# Changing a nanobody against a Kordiimonas DUF952 protein

The target is a DUF952 domain-containing protein from Kordiimonas sp.: MTEQPIFKLMRQEEWQQTAACTHFSGSADDKRDGFIHFSAGDQVVATAEKYFGDCETLHVLTIDTGKLPADALKWEASRGGALFPHLYAPMPLSAVARHDIVKRKDGGWRQLYEIEGIV

The starting nanobody, numbered sequentially along its chain, is: QVQLQESGGGLVQAGDSLRLSCAASGRTPNLYTMGWFRQAPGKEREFVAASDEYTSIADSVKGRFTISRNNAKNTVYLQMNSLKPEDTAVYYCVAPVLLSNDDSDVTRVQTYWGQGTQVTVSS

Structure prediction before any mutation:
């Protein structure tokens, strides 16, 4: 079986407050919902364009799912019926395989496709 | 690679002030930001302050701590006033560095931190 990475999108301020922690406890939306929202590779660009259009800079964390608490990661239906990865635990920063900064270009986030695994 | 050197820690009494400094040196990096975290015994590291275009200060120290930066010297300062025993911690300077990629609109990041400087506030 091929295991695909999942991705966390963060705003600059959110990442700054997490940068040297051992765990990420979630964004404001994650805390309200009771789990950390991630995106599969084919969900990242749409998520960025829908929810991060007010940002100039986006932090993208590529997550090795094998380093997440195994029983805490669930794929659950969201609006529209697609399954999204949700983590019901703090995310260990040791699970971050890669960290990229992306600047918005031409009113969008299409340069995200340069990151491995984003389609 | 980047070296971060903190200084200015020490033992003080409650109500005193200290000023911490952190200088970045070595291979001159594309510094993205500079900031401070702290770690009290038995606790996880927590954010204190960062100096970039989105500067912020942790709520627990707002009004008592201020951050400033000398860009010409790649140095960030943390002015700590009205110190309390709960401010006792090792204070770490943190600097995310942009790793250049000539053909990409996407920039990989490497975060560096120093060895820390001890601040101890006695009651």

All structures and binding outcomes here come from computation, and none has been measured.

## Round 1: A50H and R108K

What happens with A50H in CDR2 and R108K in CDR3? The pair is predicted to weaken binding. In the starting design, the binder's Ala50 only grazes the target's Gln16, while its Arg108 rests against the target's Arg98 despite their like charges. The variant has no reliable modelled placement, so its contacts cannot tell us which change is responsible.

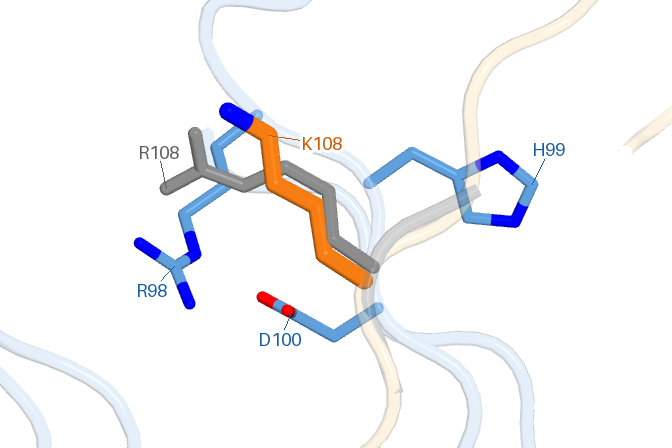
R108K near the target's Arg98, His99 and Asp100, with the old side chain gray, the new one orange and target residues blue. Dashes in these pictures mark polar contacts in a single prediction; the text follows the consensus of the predictions, so the two can differ.

## Round 2: D105E and T107N

How does CDR3 take D105E with T107N? Together they are predicted to strengthen binding, and this becomes the parent sequence.

The binder's Asp105 forms a salt bridge with the target's Lys105 and contacts Gln111 and Glu114, the latter a like charge. The longer Glu105 instead lies against the target's Lys103 and Lys105, making a backbone hydrogen bond with Lys103. Asn107 keeps threonine's backbone bond to the target's Ile101, and the binder's Ser56 gains a hydrogen bond to Gln16. Extra backbone pairing along the target's strand may explain the gain, though neither change is tested alone.

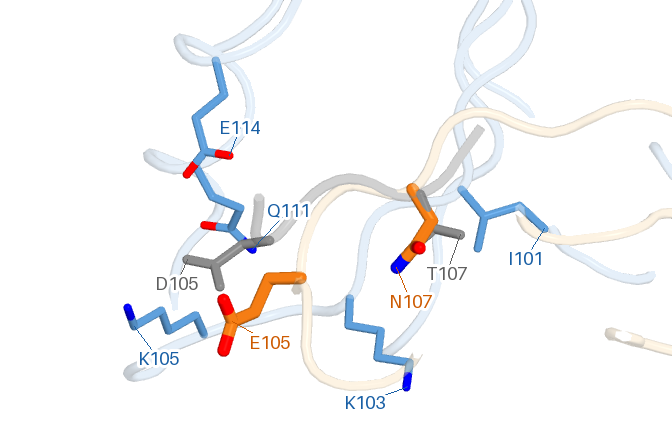
D105E and T107N with the target's Ile101, Lys103, Lys105, Gln111 and Glu114.

## Round 3: D52W and L98V

What about D52W in CDR2 and L98V in CDR3? This combination is predicted to be damaging. The binder's Asp52 hydrogen-bonds to Gln16 on a target helix, whereas Trp52 leans on nearby Gln12. Binder residue 98 only brushes the target's Ile101 either way. Trading a polar partner for a bulky ring may suit these glutamines poorly.

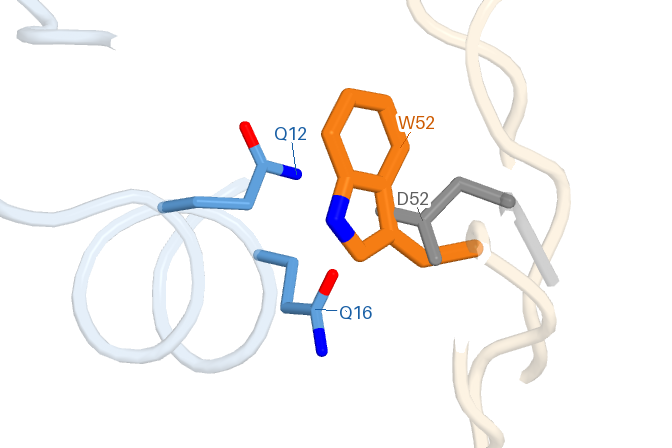
D52W beside the target's Gln12 and Gln16.

## Round 4: T33S and Q110E

Do T33S in CDR1 and Q110E in CDR3 matter? They are predicted to be tolerated, with no clear gain, so the parent sequence stays. The binder's Thr33 has only a marginal contact with the target's Gln16, which the smaller serine loses. Neither glutamine nor glutamate at binder position 110 touches the target consistently.

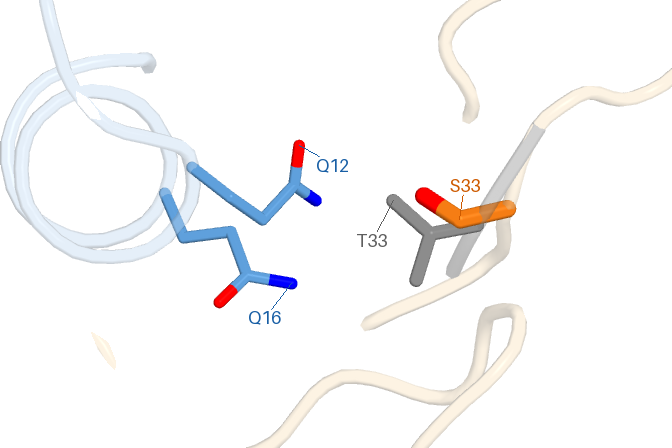
T33S near the target's Gln12 and Gln16.

## Round 5: Y32P and V109D

Where do Y32P in CDR1 and V109D in CDR3 lead? Predicted binding weakens sharply, and no dependable complex emerges.

In the parent sequence, Tyr32 hydrogen-bonds to the target's Gln12 and lies against Ile101. The binder's Val109 pairs its backbone with the target's His99 and nestles against His99, Asp100 and Ile101. Aspartate would put a charge beside both a greasy isoleucine and another acid, while proline removes an aromatic ring and constrains CDR1. Either could be costly.

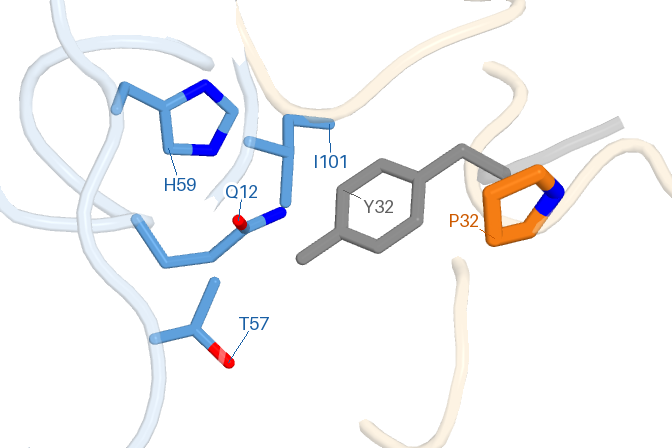
Y32P laid onto the earlier design's pose, with the target's Gln12, Thr57, His59 and Ile101.

## Round 6: D52S and V106N

Can the binder accept D52S with V106N? The pair is predicted to be severely damaging, and the variant's position is uncertain. Before the changes, the binder's Asp52 bonds to Gln16, and its Val106 sits among the target's Asp100, Val102, Gln111, Glu114 and Ile115. A polar asparagine probably fits poorly against that valine and isoleucine, although Ser52 may share the blame.

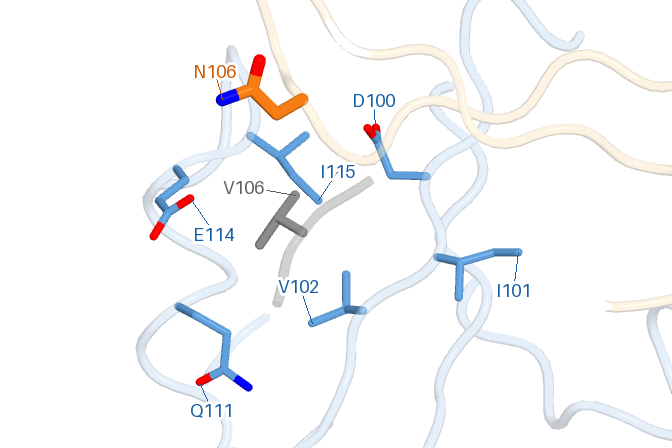
V106N laid onto the earlier design's pose, among the target's Asp100, Ile101, Val102, Gln111, Glu114 and Ile115.

## Round 7: D102P and Q110E

What follows when D102P accompanies Q110E in CDR3? The result is predicted to be advantageous, and both changes enter the parent sequence. Neither binder position has a lasting target contact before or after, so contacts do not explain it. Proline might steady the loop, but that is a guess.

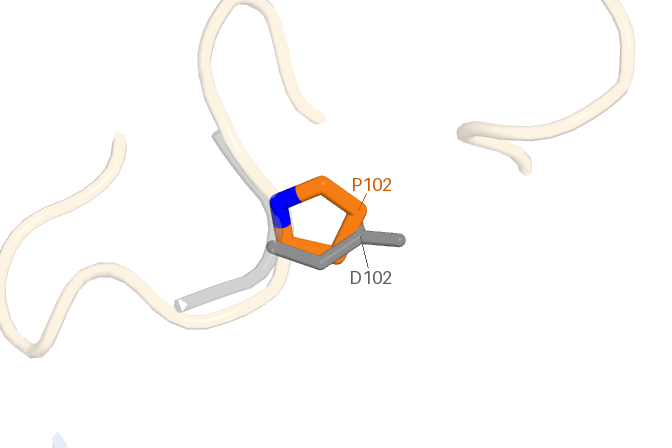
D102P, with no target residue close enough to draw.

## Round 8: E105A and N107P

How do E105A and N107P fare? They are predicted to weaken binding greatly, leaving no trustworthy placement. The parent sequence's Glu105 and Asn107 make backbone bonds to the target's Lys103 and Ile101, respectively, and Glu105 also forms a salt bridge with the target's Lys105. Alanine cannot make that bridge. Proline lacks a backbone NH and fits strand pairing poorly, making it a plausible culprit.

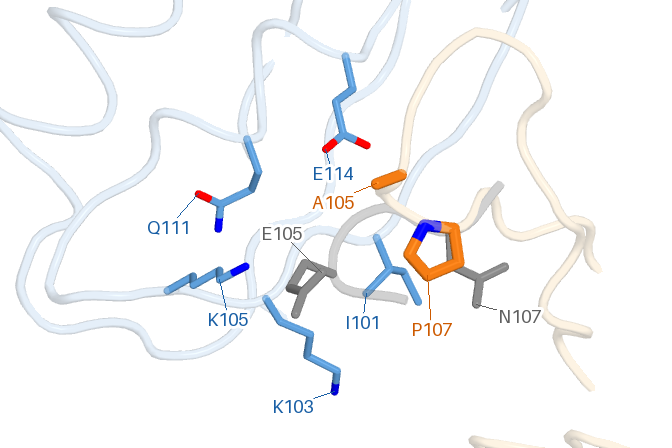
E105A and N107P laid onto the earlier design's pose, with the target's Ile101, Lys103, Lys105, Gln111 and Glu114.

## Round 9: Y32I

What does Y32I do by itself? It is predicted to weaken binding. The binder's Ile32 still meets the target's Ile101 but loses tyrosine's hydrogen bond and packing with Gln12, and a new contact between the binder's Ala50 and Gln16 does not compensate. Greasiness alone seems insufficient here; tyrosine's reach and shape may matter.

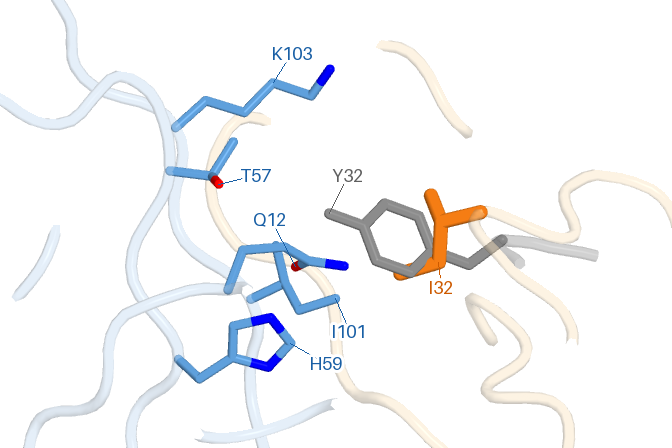
Y32I with the target's Gln12, Thr57, His59, Ile101 and Lys103.

## Round 10: E105S and N107D

And E105S combined with N107D? The predicted effect is heavily damaging. The binder's Ser105 gives up glutamate's contacts with the target's Lys103 and Lys105, meeting Gln111 and hydrogen-bonding to Glu114 instead. Asp107 retains the backbone bond to the target's Ile101.

Elsewhere, the binder's Ala50, Ser104 and Val106 gain contacts with the target's Gln16, Glu114 and Asp100, respectively. The loop appears to shift toward the Glu114 helix at the expense of strand pairing.

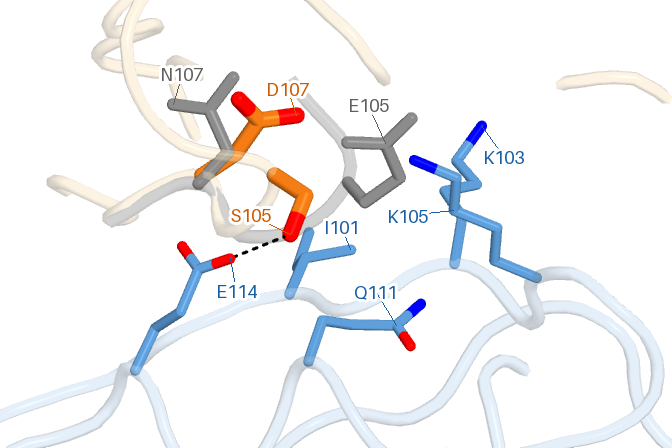
E105S and N107D with the target's Ile101, Lys103, Lys105, Gln111 and Glu114.

## Round 11: S104N and R108F

Is there room in CDR3 for S104N and R108F? A steep weakening of binding is predicted, with no convincing docked structure. The parent sequence's Ser104 scarcely reaches the target's Lys103, while its Arg108 lies against Arg98. Phenylalanine would remove the like-charge pairing, but arginines can stack their flat ends, so that contact may be less hostile than it looks.

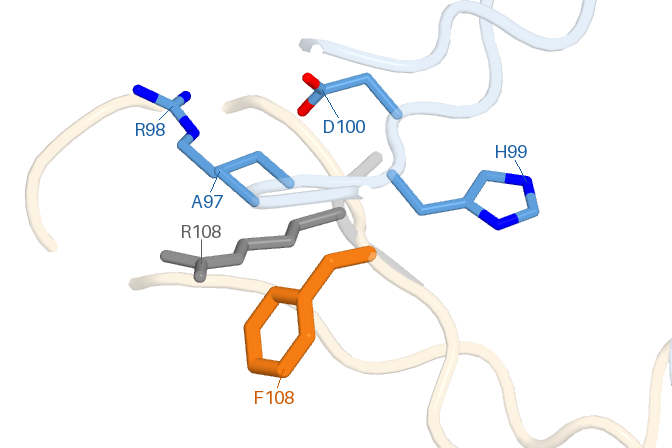
R108F beside the target's Ala97, Arg98, His99 and Asp100.

## Round 12: Y32K and R108N

What comes of Y32K with R108N? These changes are predicted to be very damaging, and the new contacts cannot be assigned reliably. Lysine replaces the binder's ring against the target's Gln12 and Ile101, and asparagine shortens the side chain facing Arg98. Every replacement of the binder's Arg108 has fared poorly, but always alongside another change, so its importance remains an inference.

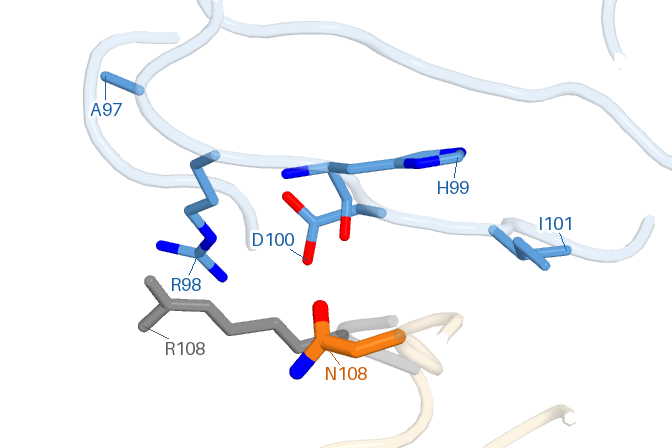
R108N beside the target's Ala97, Arg98, His99, Asp100 and Ile101.

## Round 13: P96L

How does P96L, near the start of CDR3, play out? This single change is predicted to strengthen binding and joins the parent sequence. Both proline and leucine contact the target's Trp15, but the larger, more flexible leucine may fit the ring better.

The wider interface adjusts too. The binder's Arg45 meets the target's Ala20, its Glu53 forms a salt bridge with Lys103, and its Glu105 settles against that same lysine. The binder's Phe37 leaves Gln17 and its Tyr32 leaves Gln12, so that tyrosine's hydrogen bond appears dispensable in this arrangement.

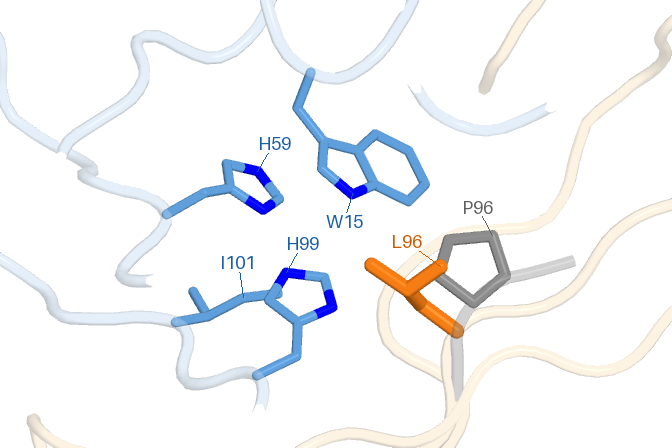
P96L with the target's Trp15, His59, His99 and Ile101.

## Round 14: S56D and N107Y

What is the effect of S56D in CDR2 plus N107Y in CDR3? Binding is predicted to weaken substantially. The binder's Asp56 and Tyr107 keep the hydrogen bonds to the target's Gln16 and Ile101, respectively, and each adds packing there.

However, the binder's Glu105 loses its backbone bond and packing with Lys103, and its Arg108 loses a backbone bond to Asp100. Binder residues 104, 105 and 106 pick up the target's Glu114, Gln111 and Asp100. As in round 10, new contacts seem a poor exchange for pairing along the strand.

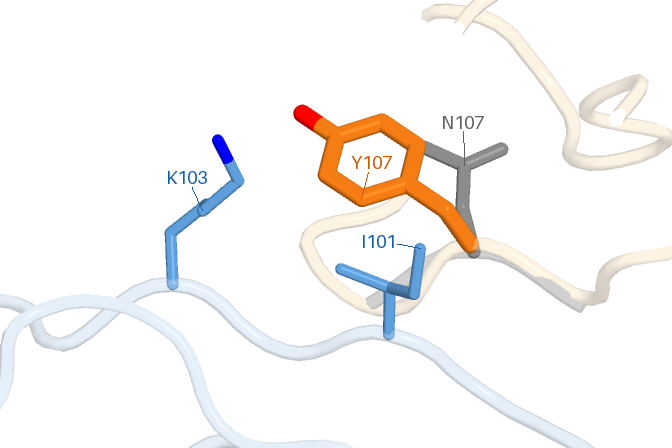
N107Y beside the target's Ile101 and Lys103.

## Round 15: S100G and N101D

Do S100G and N101D in CDR3 make a difference? They are predicted to be advantageous and pass into the parent sequence. Neither binder position holds a steady target contact in either version. Glycine adds flexibility and aspartate adds charge, but the contacts offer no explanation.

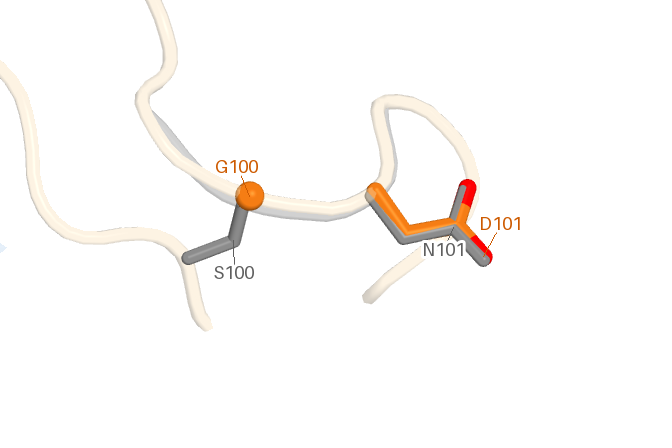
S100G and N101D, with no target residue near enough to draw.

## Round 16: E105S

What does E105S do alone? It is predicted to be tolerated, with no clear gain, so glutamate stays. The binder's Ser105 loses the salt bridge to the target's Lys105 and the packing with Lys103, yet still touches Lys105 and keeps the backbone bond to Lys103. That bond may matter more than the charge. This casts suspicion on N107D in round 10, although the parent sequence differs.

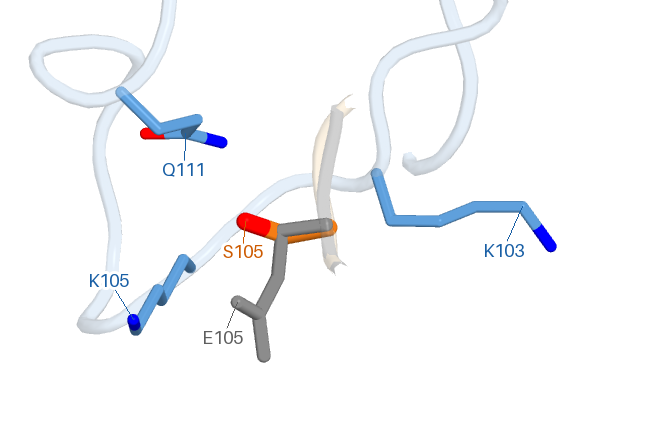
E105S with the target's Lys103, Lys105 and Gln111.

## What this target wants

The best design comes from round 15 and carries P96L, S100G, N101D, D102P, D105E, T107N and Q110E. It has a confidently modelled interface and is predicted to bind far more strongly than the starting nanobody.

Its sequence is: QVQLQESGGGLVQAGDSLRLSCAASGRTPNLYTMGWFRQAPGKEREFVAASDEYTSIADSVKGRFTISRNNAKNTVYLQMNSLKPEDTAVYYCVALVLLGDPDSEVNRVETYWGQGTQVTVSS

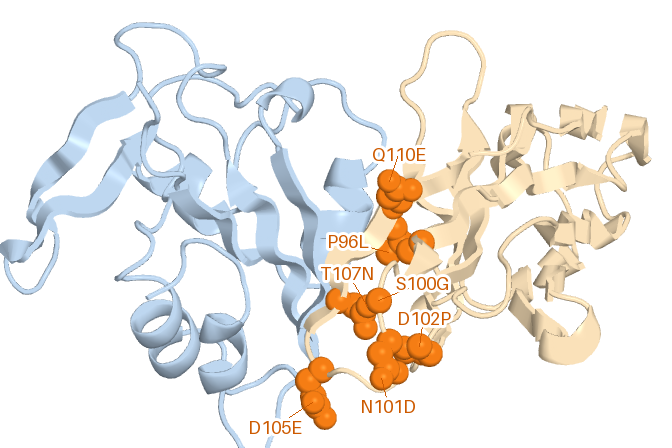
The whole final complex, with the target pale blue, the binder pale orange and side chains that differ from the start as orange spheres.

The predictions favor a CDR3 that runs along the target's strand, with binder residues 105, 107 and 109 making backbone bonds to Lys103, Ile101 and His99. Glutamate or serine serves at 105, and asparagine is the preferred residue tried at 107. Between and around these bonds, they favor hydrophobic binder side chains: Val106 against Val102 and Ile115, Val109 and Tyr32 against Ile101, and Leu96 against Trp15. The binder's Arg108 is worth keeping despite facing Arg98.

The binder's CDR2 supplies polar partners, with Asp52 bonding to Gln12, Ser56 to Gln16 and Glu53 to Lys103. Its framework residues Phe37, Arg45, Phe47 and Trp113 cover the target's Gln16, Ala19 and Ala20.

The predictions disfavor isoleucine at binder position 32 and, on evidence from paired changes, polar replacements for valines 106 and 109, tryptophan at 52, and proline, aspartate or tyrosine at 107. Above all, they argue against trading the backbone pairing for extra contacts nearby.